Side-chain changes in a nanobody designed against a Roseateles response regulator

The target is a response regulator from an unclassified Roseateles bacterium, or possibly a single domain of one. The site considered here spans helices, strands and connecting loops, and mixes hydrophobic side chains with acidic ones.

The target sequence is: MRKQLLLIESRTDIRSFLRARLEAEDVDILECADAATGEILARSCRPDAVVLDRFMPGPIDGMELCRRIKADPSLWRTRILMLGADQFEDIVIDLAEGADEYLPQSCAPEHVQQQLSAWLEDVPETILDISL

The binder is a nanobody (VHH) of 121 residues, which starts as: QVQLQESGGGLVQAGGSLRLSCAASGTIFRILASGWYRQAPGKEREFVAAILRFGYTLYADSVKGRFTISRDNAKNTVYLQMNSLKPEDTAVYYCAVVYRGGDRGRPYRYWGQGTQVTVSS

Here is the predicted structure of the unmutated complex.
Amino acid sequence: MRKQLLLIESRTDIRSFLRARLEAEDVDILECADAATGEILARSCRPDAVVLDRFMPGPIDGMELCRRIKADPSLWRTRILMLGADQFEDIVIDLAEGADEYLPQSCAPEHVQQQLSAWLEDVPETILDISL
Amino acid sequence: QVQLQESGGGLVQAGGSLRLSCAASGTIFRILASGWYRQAPGKEREFVAAILRFGYTLYADSVKGRFTISRDNAKNTVYLQMNSLKPEDTAVYYCAVVYRGGDRGRPYRYWGQGTQVTVSS
């Protein structure tokens, strides 16, 4: 079964670049450009994976959205990869707040595909609920 | 509980090389990131290098091109190969790991005891 992925990234050039890399993977992709839409799509579609920009404009940034998704019991299966800064202390903070994986902005383009592919293989496919 | 065992420090001439090791043991579900920090006398602890779970590496600007971080997942061991050492690299080097004890548990950051690296001019 194909995994469902939600891409939340406000910068059009970055979103297009990531979409192109993700299309090489065996996933169904939803995308949006803002955190409010991203929150709605996450709750309604319950994706297996979310790629989420830490630096979202507006009142809800990526870390706040990450925290909201992780606090929602209906999204307990959802895995989040955070796109963010190159400072290791920020990576440690984001992982502690709920991000499952991290892709720094300085990641070289030739390695982006490899990291996304490796992460997506670790994301569980839709599985039968045991109980909630 | 996690234990970190650091090794490989010592005295070396400028231009020389050292390889630091840090082996993690104990109750570990998943190591999310491993890294090295250093602290020179009278200075704050500073970031040196890190390796993320899927192999992405990060380096402080001061060590790029000279230091290489690597990992052996089977041994839960991270390495720091330090080449072209300079006197300003003299510091206590600390291993750090970010790990989970269970599939959904909160991750923790643990520090090693530190190993002294001294680079003579």

All structures and binding effects described here are computed, and none has been measured. Residues are numbered sequentially along each chain, not by an antibody scheme. Each step mutates the best binder so far, called the baseline, and is judged against it.

Step 1 is R30->N + R100->Y. In CDR1, R30 forms a salt bridge with target D122, while R100 in CDR3 only grazes target L95, A99 and D100. The predicted affinity conferred by the pair trails that of the baseline by a wide margin. The variant cannot be placed reliably on the target, so its contacts are unknown. Removing positive charges near acidic residues is a plausible cause, though neither mutation is tested alone.

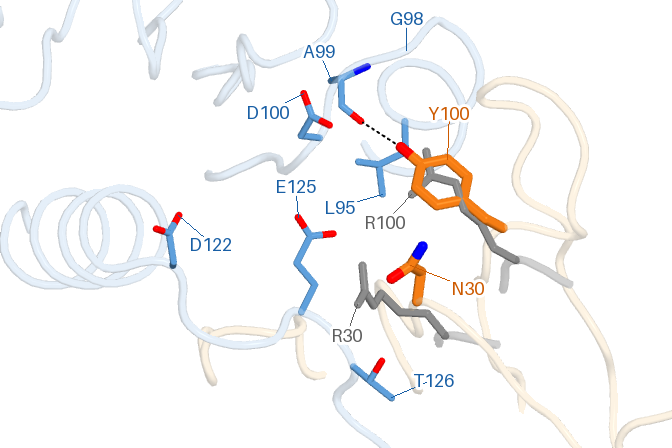
R100->Y and R30->N are shown with target L95, A99, D100 and D122, with old side chains in gray, new ones in orange and target residues in blue. Each close-up shows one of several predicted models, with close polar atoms joined by dashes; the text counts only contacts that most of the models share.

Step 2 is L52->W, at a CDR2 leucine that rests against target I91 and P104. Should the binder carry this mutation, its affinity is expected to fall. No dependable binding arrangement emerges. Tryptophan is hydrophobic like leucine, but its broad, rigid ring is probably too large for the space.

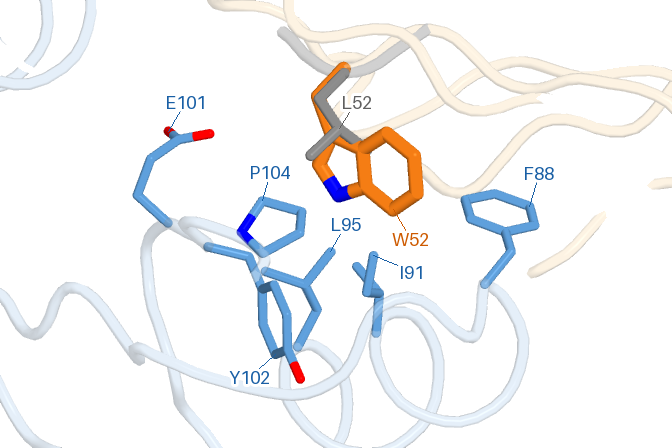
L52->W is overlaid on the earlier design's pose, among target F88, I91, L95 and P104.

Step 3 is L32->R + G55->Q + R109->Y. L32 lies against target L95, G55 has no stable contact, and R109 pairs with target E89 while touching V92. The predicted effect on binding is roughly neutral, and the baseline stays. The binder shifts on the target: R32 keeps L95 and adds salt bridges to E125 and D129, Y109 meets F88 and V92, and Q55 remains free. Binder F29 gains target T126, binder R53 exchanges its D122 salt bridge for a hydrogen bond to Q115, and binder F54 leaves E101 and A118 for L103. Gains and losses appear to cancel.

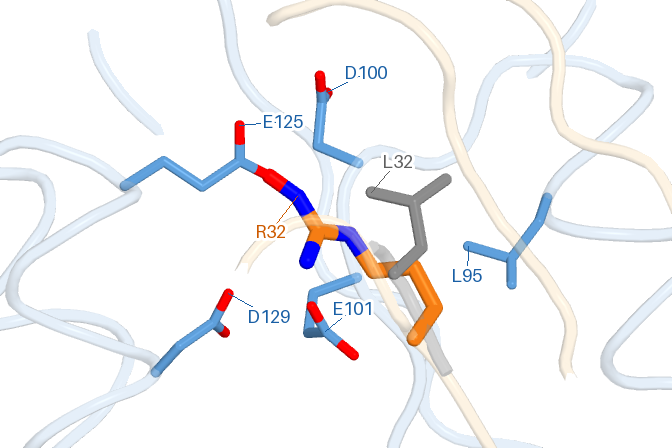
L32->R is shown with target L95, D100, E101, E125 and D129.

Step 4 concerns a CDR3 proline that touches target L95. With P107->L, predicted binding improves over the baseline, and the mutation is carried forward. The leucine covers target V92, L95 and A96. Binder R100 gains a hydrogen bond to the L95 backbone, while binder V98 loses its packing against V92. Leucine reaches farther than the compact proline ring, which likely buries more of this hydrophobic helix face.

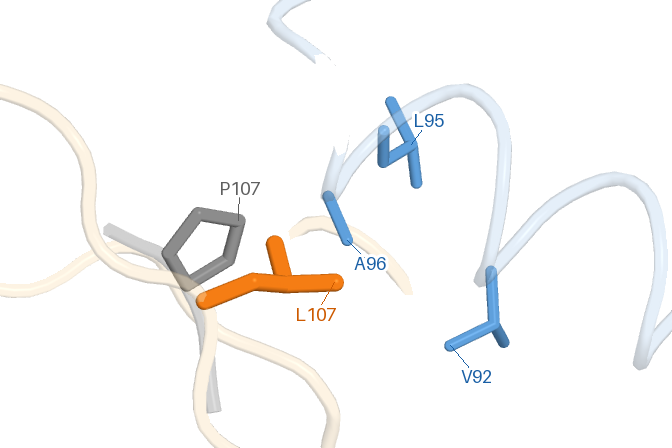
P107->L is shown with target V92, L95 and A96.

Step 5 is R53->G + F54->T + Y99->D. R53 forms salt bridges with target E101 and D122, F54 contacts target E101, A118 and W119, and Y99 has no lasting partner. The modelled affinity conferred by these mutations exceeds that of the baseline, and all three are kept. T54 forms a backbone hydrogen bond to target E101 and sits against E101, L103 and Q115, whereas G53 only brushes E101 and D99 stays unengaged. Binder R30 gains a salt bridge to E101, and binder Y56 gains target L103 and H111 while losing its hydrogen bond to S106. Smaller side chains may let CDR2 settle closer to the target strand, although no single mutation can be credited.

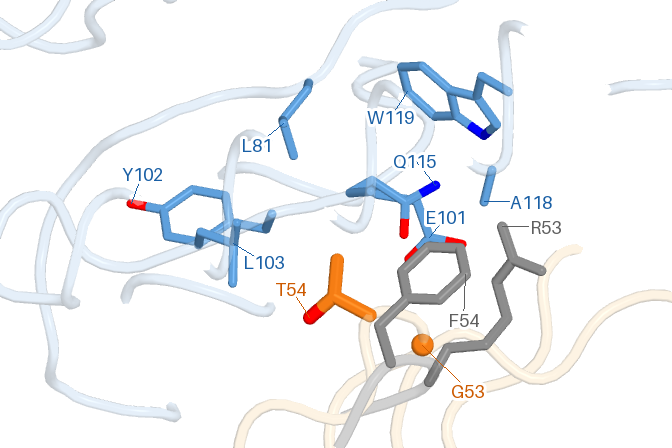
F54->T and R53->G are shown with target E101, L103, Q115, A118 and W119.

Step 6 is Y56->K + L107->I + R109->M. Y56 nestles among target L103, P104, C107 and H111, L107 covers target L95 and A96, and R109 engages target E89 and V92. Should the binder carry all three mutations, its predicted affinity will fall steeply. The complex is too uncertain to yield contacts. Putting a charge in a largely nonpolar patch, moving a side-chain branch and removing the E89 salt bridge could each contribute.

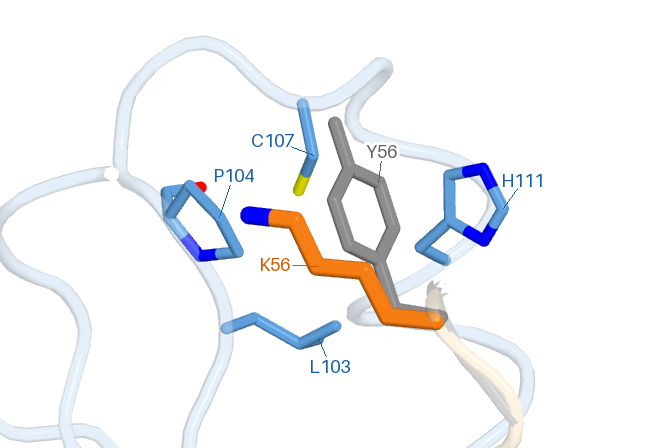
Y56->K is overlaid on the earlier design's pose, beside target L103, P104, C107 and H111.

Step 7 is A33->G + T54->H. A33 touches target F88, and T54 lies against target E101, L103 and Q115, with its backbone bonded to E101. The computed effect on binding is strongly negative. With no trustworthy placement, the reason can only be inferred: glycine withdraws a methyl group from the F88 ring, and histidine may crowd the space that threonine fills.

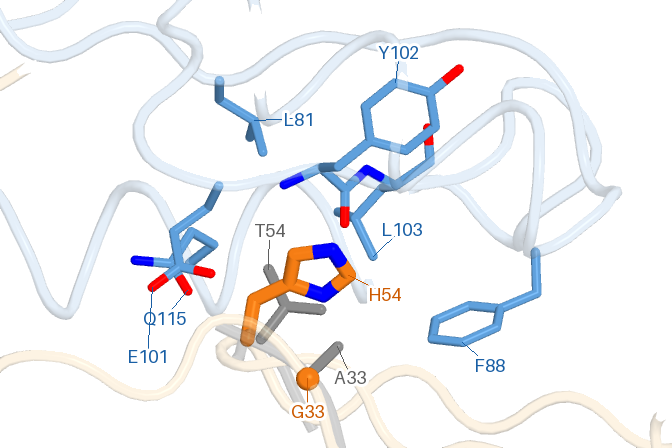
T54->H and A33->G are overlaid on the earlier design's pose, with target F88, E101, L103 and Q115.

Step 8 involves L52, which now contacts target F88 and I91, and T54, which borders target E101, L103 and Q115. With L52->F + T54->I, predicted binding deteriorates sharply versus the baseline. The binder finds no convincing position. As in step 2, an aromatic ring may be too bulky at position 52, but isoleucine also replaces a small polar side chain beside polar target residues.

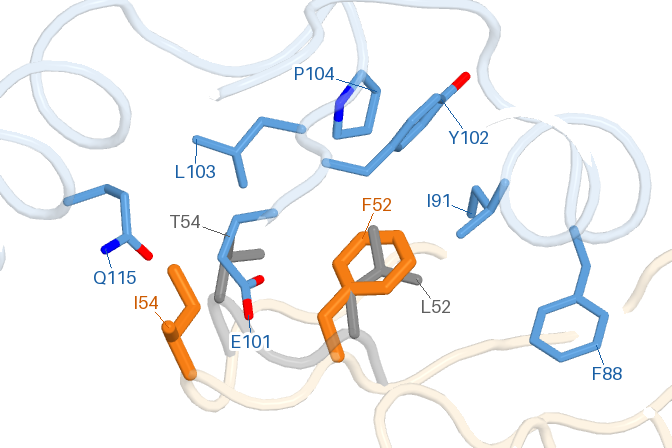
T54->I and L52->F are shown with target F88, I91, E101, L103 and Q115.

Step 9 is R30->K + L107->M. R30 forms salt bridges with target D100 and E101 and a hydrogen bond to the D100 backbone, while L107 rests on target L95 and A96. The predicted affinity conferred by the pair about equals that of the baseline, which is retained. K30 keeps only the E101 salt bridge, and M107 covers the same residues as leucine. Preserving the charge at one position and a long hydrophobic chain at the other seems sufficient.

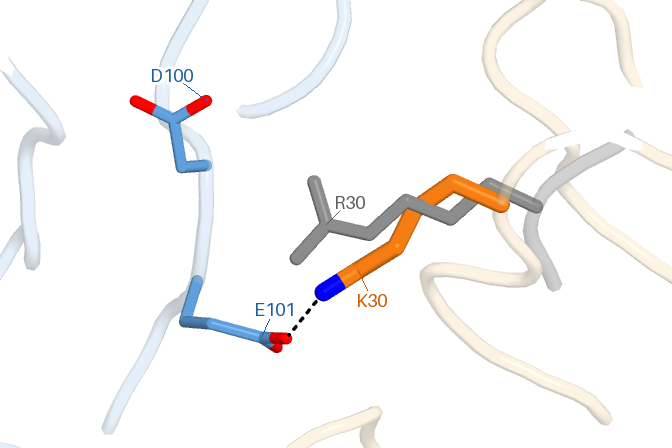
R30->K is shown with target D100 and E101.

Step 10 is Y56->L, at the tyrosine that meets target L103, P104, C107 and H111. Should the binder carry leucine here, its affinity is predicted to drop greatly. No reliable complex results, but this single mutation isolates the importance of position 56. Hydrophobicity alone is apparently not enough, perhaps because a flat ring fits against proline and histidine in a way that a shorter, branched chain cannot.

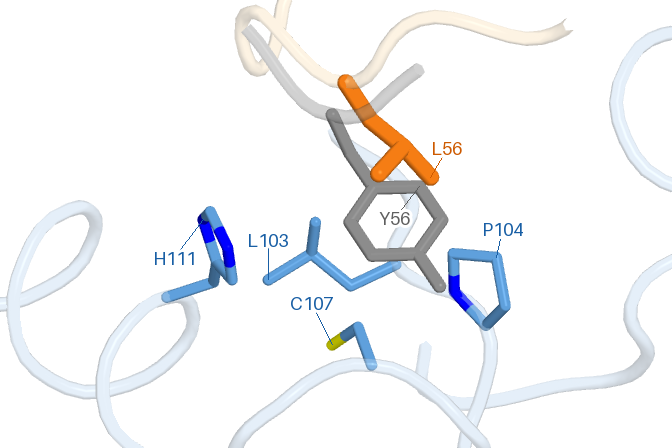
Y56->L is shown with target L103, P104, C107 and H111.

Step 11 is R30->N + Y56->L + L58->F. R30 pairs with target D100 and E101, Y56 occupies the patch around target P104, and L58 touches target F88. The modelled effect on binding is strongly negative. The new contacts cannot be established. Y56->L causes a large predicted loss by itself, so little can be concluded about its companions.

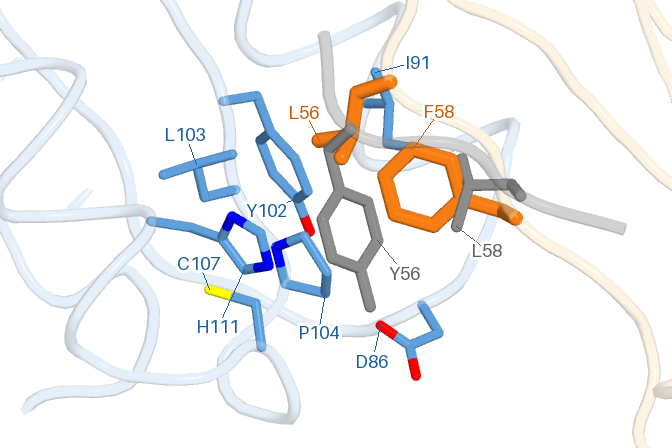
Y56->L and L58->F are shown with target D86, I91, L103, P104, C107 and H111.

Step 12 involves G53, which skims target E101, V98, which skims target F88 and V92, and R100, which hydrogen bonds to the target backbone at L95 and A99 and leans on G98. With G53->R + V98->L + R100->T, computed binding deteriorates greatly versus the baseline. R53 makes a salt bridge with target E101 and L98 meets target V92, but T100 holds nothing steadily. Binder T54 loses its backbone hydrogen bond to E101, and binder L58 moves from target F88 to I91. The lost hydrogen bonds probably outweigh the new salt bridge.

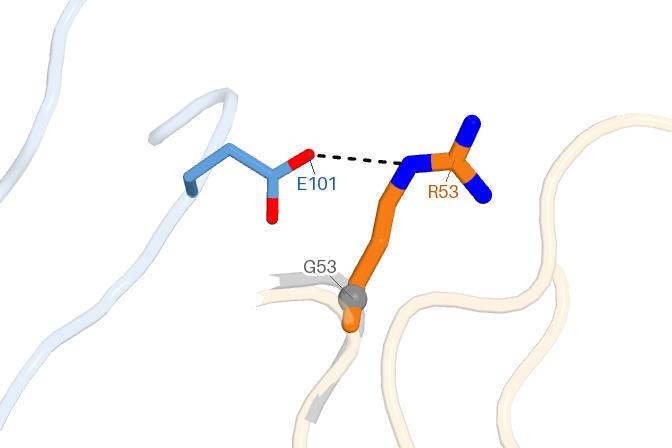
G53->R is shown with target E101.

Step 13 is I28->L + D103->G, at CDR1 and CDR3 positions with no persistent target contact. The predicted affinity conferred by the pair exceeds that of the baseline, and both mutations are carried forward. Neither new residue engages the target, so contacts do not explain the gain. Removing a negative charge from a binder facing an acidic site, or easing the loop conformation, are only possibilities.

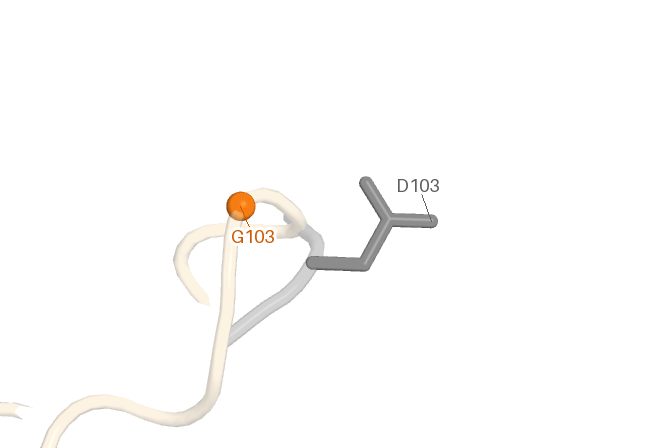
D103->G is shown, with no target residue near enough to draw.

Step 14 is Y108->K, at a CDR3 tyrosine without a regular partner on the target. Should the binder carry this mutation, its affinity is expected to hold roughly steady, and the baseline is unchanged. The lysine makes no stable contact either, which probably explains why such different chemistry is tolerated.

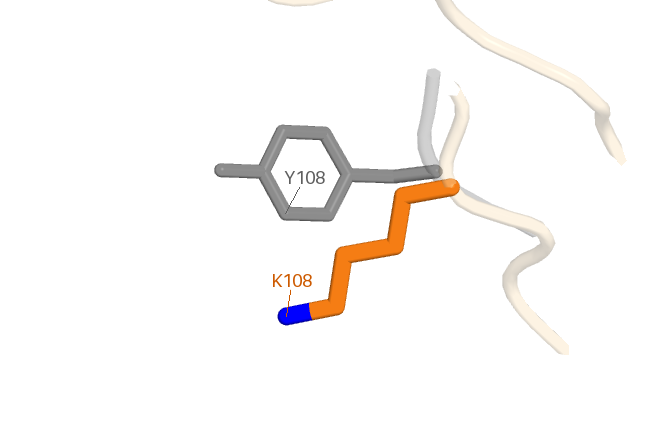
Y108->K is shown, with no target residue close enough to appear.

Step 15 is G53->N + Y56->F. G53 lightly touches target E101, and Y56 lies among target L103, P104, C107 and H111. The predicted effect on binding is strongly negative. F56 keeps the tyrosine's partners, and N53 meets target E101 and hydrogen bonds to the D100 backbone. However, binder T54 loses its backbone bond to E101, and binder R30 comes near the like charge of target R79. The same bond disappears in step 12, suggesting that a side chain at position 53 disturbs the loop, although the missing tyrosine hydroxyl may also matter.

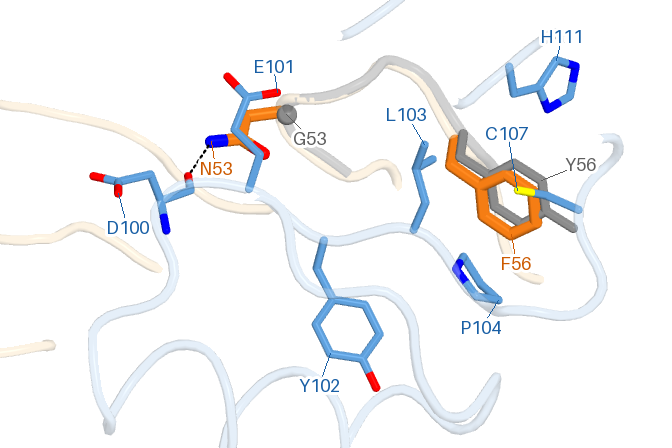
Y56->F and G53->N are shown with target D100, E101, L103, P104, C107 and H111.

Step 16 concerns Y56 alone, with its ring against target L103, P104, C107 and H111. With Y56->T, modelled binding deteriorates severely versus the baseline. No credible bound arrangement is found. Threonine offers a hydroxyl but, like leucine, lacks the ring and the reach that this patch seems to require.

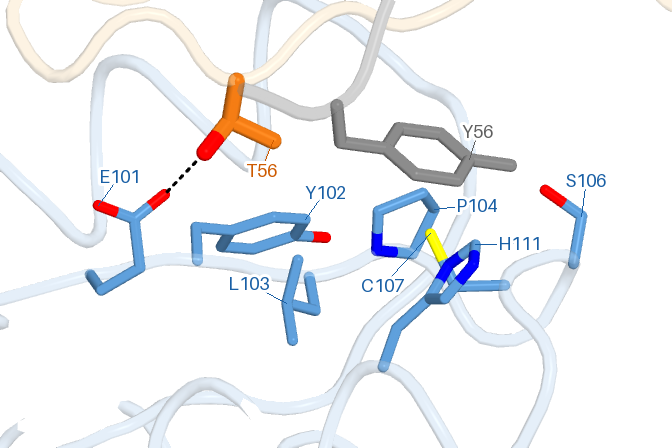
Y56->T is shown with target L103, P104, S106, C107 and H111.

Step 17 is R104->G + R106->I, at CDR3 arginines that have no sustained contact with the target in the baseline. The computed affinity conferred by the pair trails that of the baseline. The replacements are also unengaged, so contacts leave the loss unexplained. Weaker long-range attraction to the acidic site would agree with step 13, but the lysine added in step 14 brings no clear gain, and loop shape may matter instead.

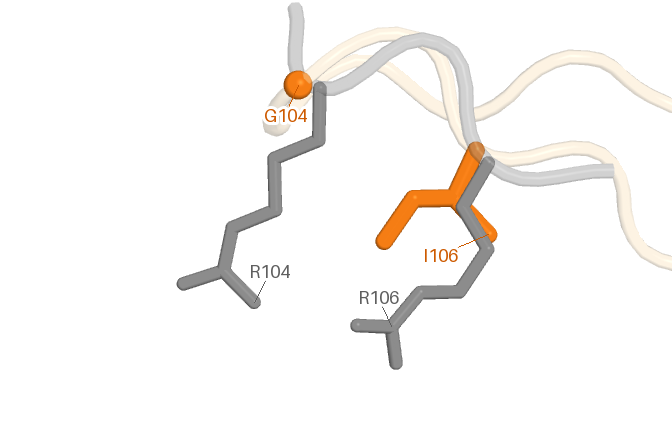
R104->G and R106->I are shown, with no target residue near enough to draw.

Step 18 is F29->Y + L32->V + V98->T. F29 has no steady partner, L32 contacts target L95, and V98 grazes target F88 and V92. Should the binder carry these mutations, its predicted affinity will fall a long way. V32 still reaches L95, while Y29 and T98 make no stable contact. Such small contact changes hardly account for the loss, though a shorter side chain and a new hydroxyl may cover the hydrophobic helix less well.

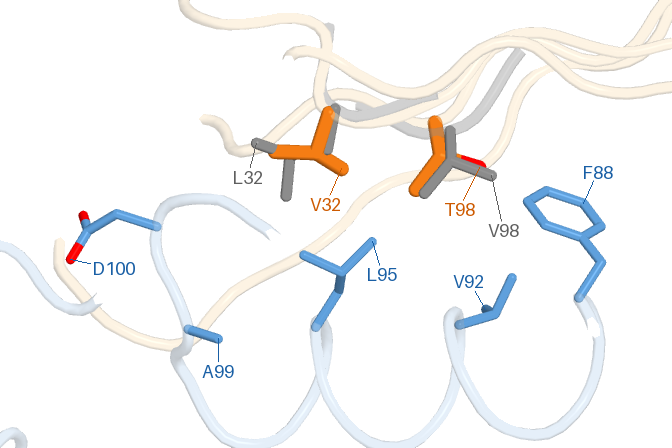
L32->V and V98->T are shown with target F88, V92, L95, A99 and D100.

The best design overall is the baseline set in step 13, which carries I28->L + R53->G + F54->T + Y99->D + D103->G + P107->L. It is predicted to bind far better than the starting nanobody, and its interface is modelled with confidence.

Its sequence is: QVQLQESGGGLVQAGGSLRLSCAASGTLFRILASGWYRQAPGKEREFVAAILGTGYTLYADSVKGRFTISRDNAKNTVYLQMNSLKPEDTAVYYCAVVDRGGGRGRLYRYWGQGTQVTVSS

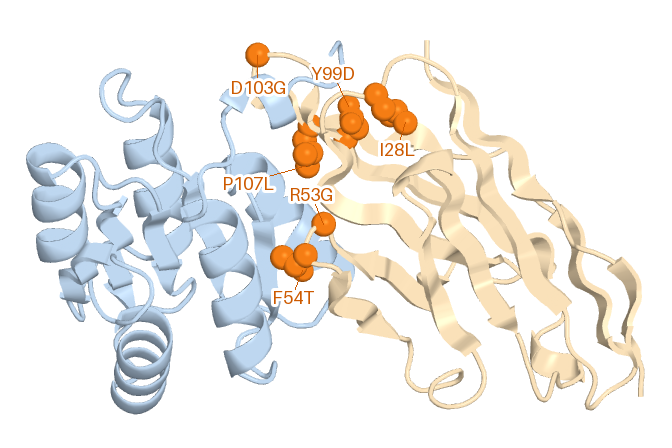
The whole final complex is shown with the target in pale blue, the binder in pale orange and the side chains that differ from the start as orange spheres.

The predictions favor a binder that covers the target helix from F88 to A96 with closely fitting hydrophobic side chains. Binder A33, Y37, F47, A50, L52 and L58 surround target F88, while binder L32 and L107 cover target L95. Leucine outperforms proline at position 107, and methionine appears acceptable there. Along the neighboring strand and loop, the favored CDR2 has glycine at 53, threonine at 54 hydrogen bonding to target E101 and Y102, and tyrosine at 56 against target L103, P104, C107 and H111.

Around these patches, the predictions favor polar partners: arginine or lysine at binder position 30 for target E101, binder R109 and Y37 for target E89, and binder R100 for the target backbone at L95 and A99. They most directly disfavor leucine or threonine at 56 and tryptophan at 52. On the weaker evidence of combined mutations, they also discourage enlarging 53 or 54, shrinking or polarizing the side chains facing the helix, and removing the arginines of CDR3.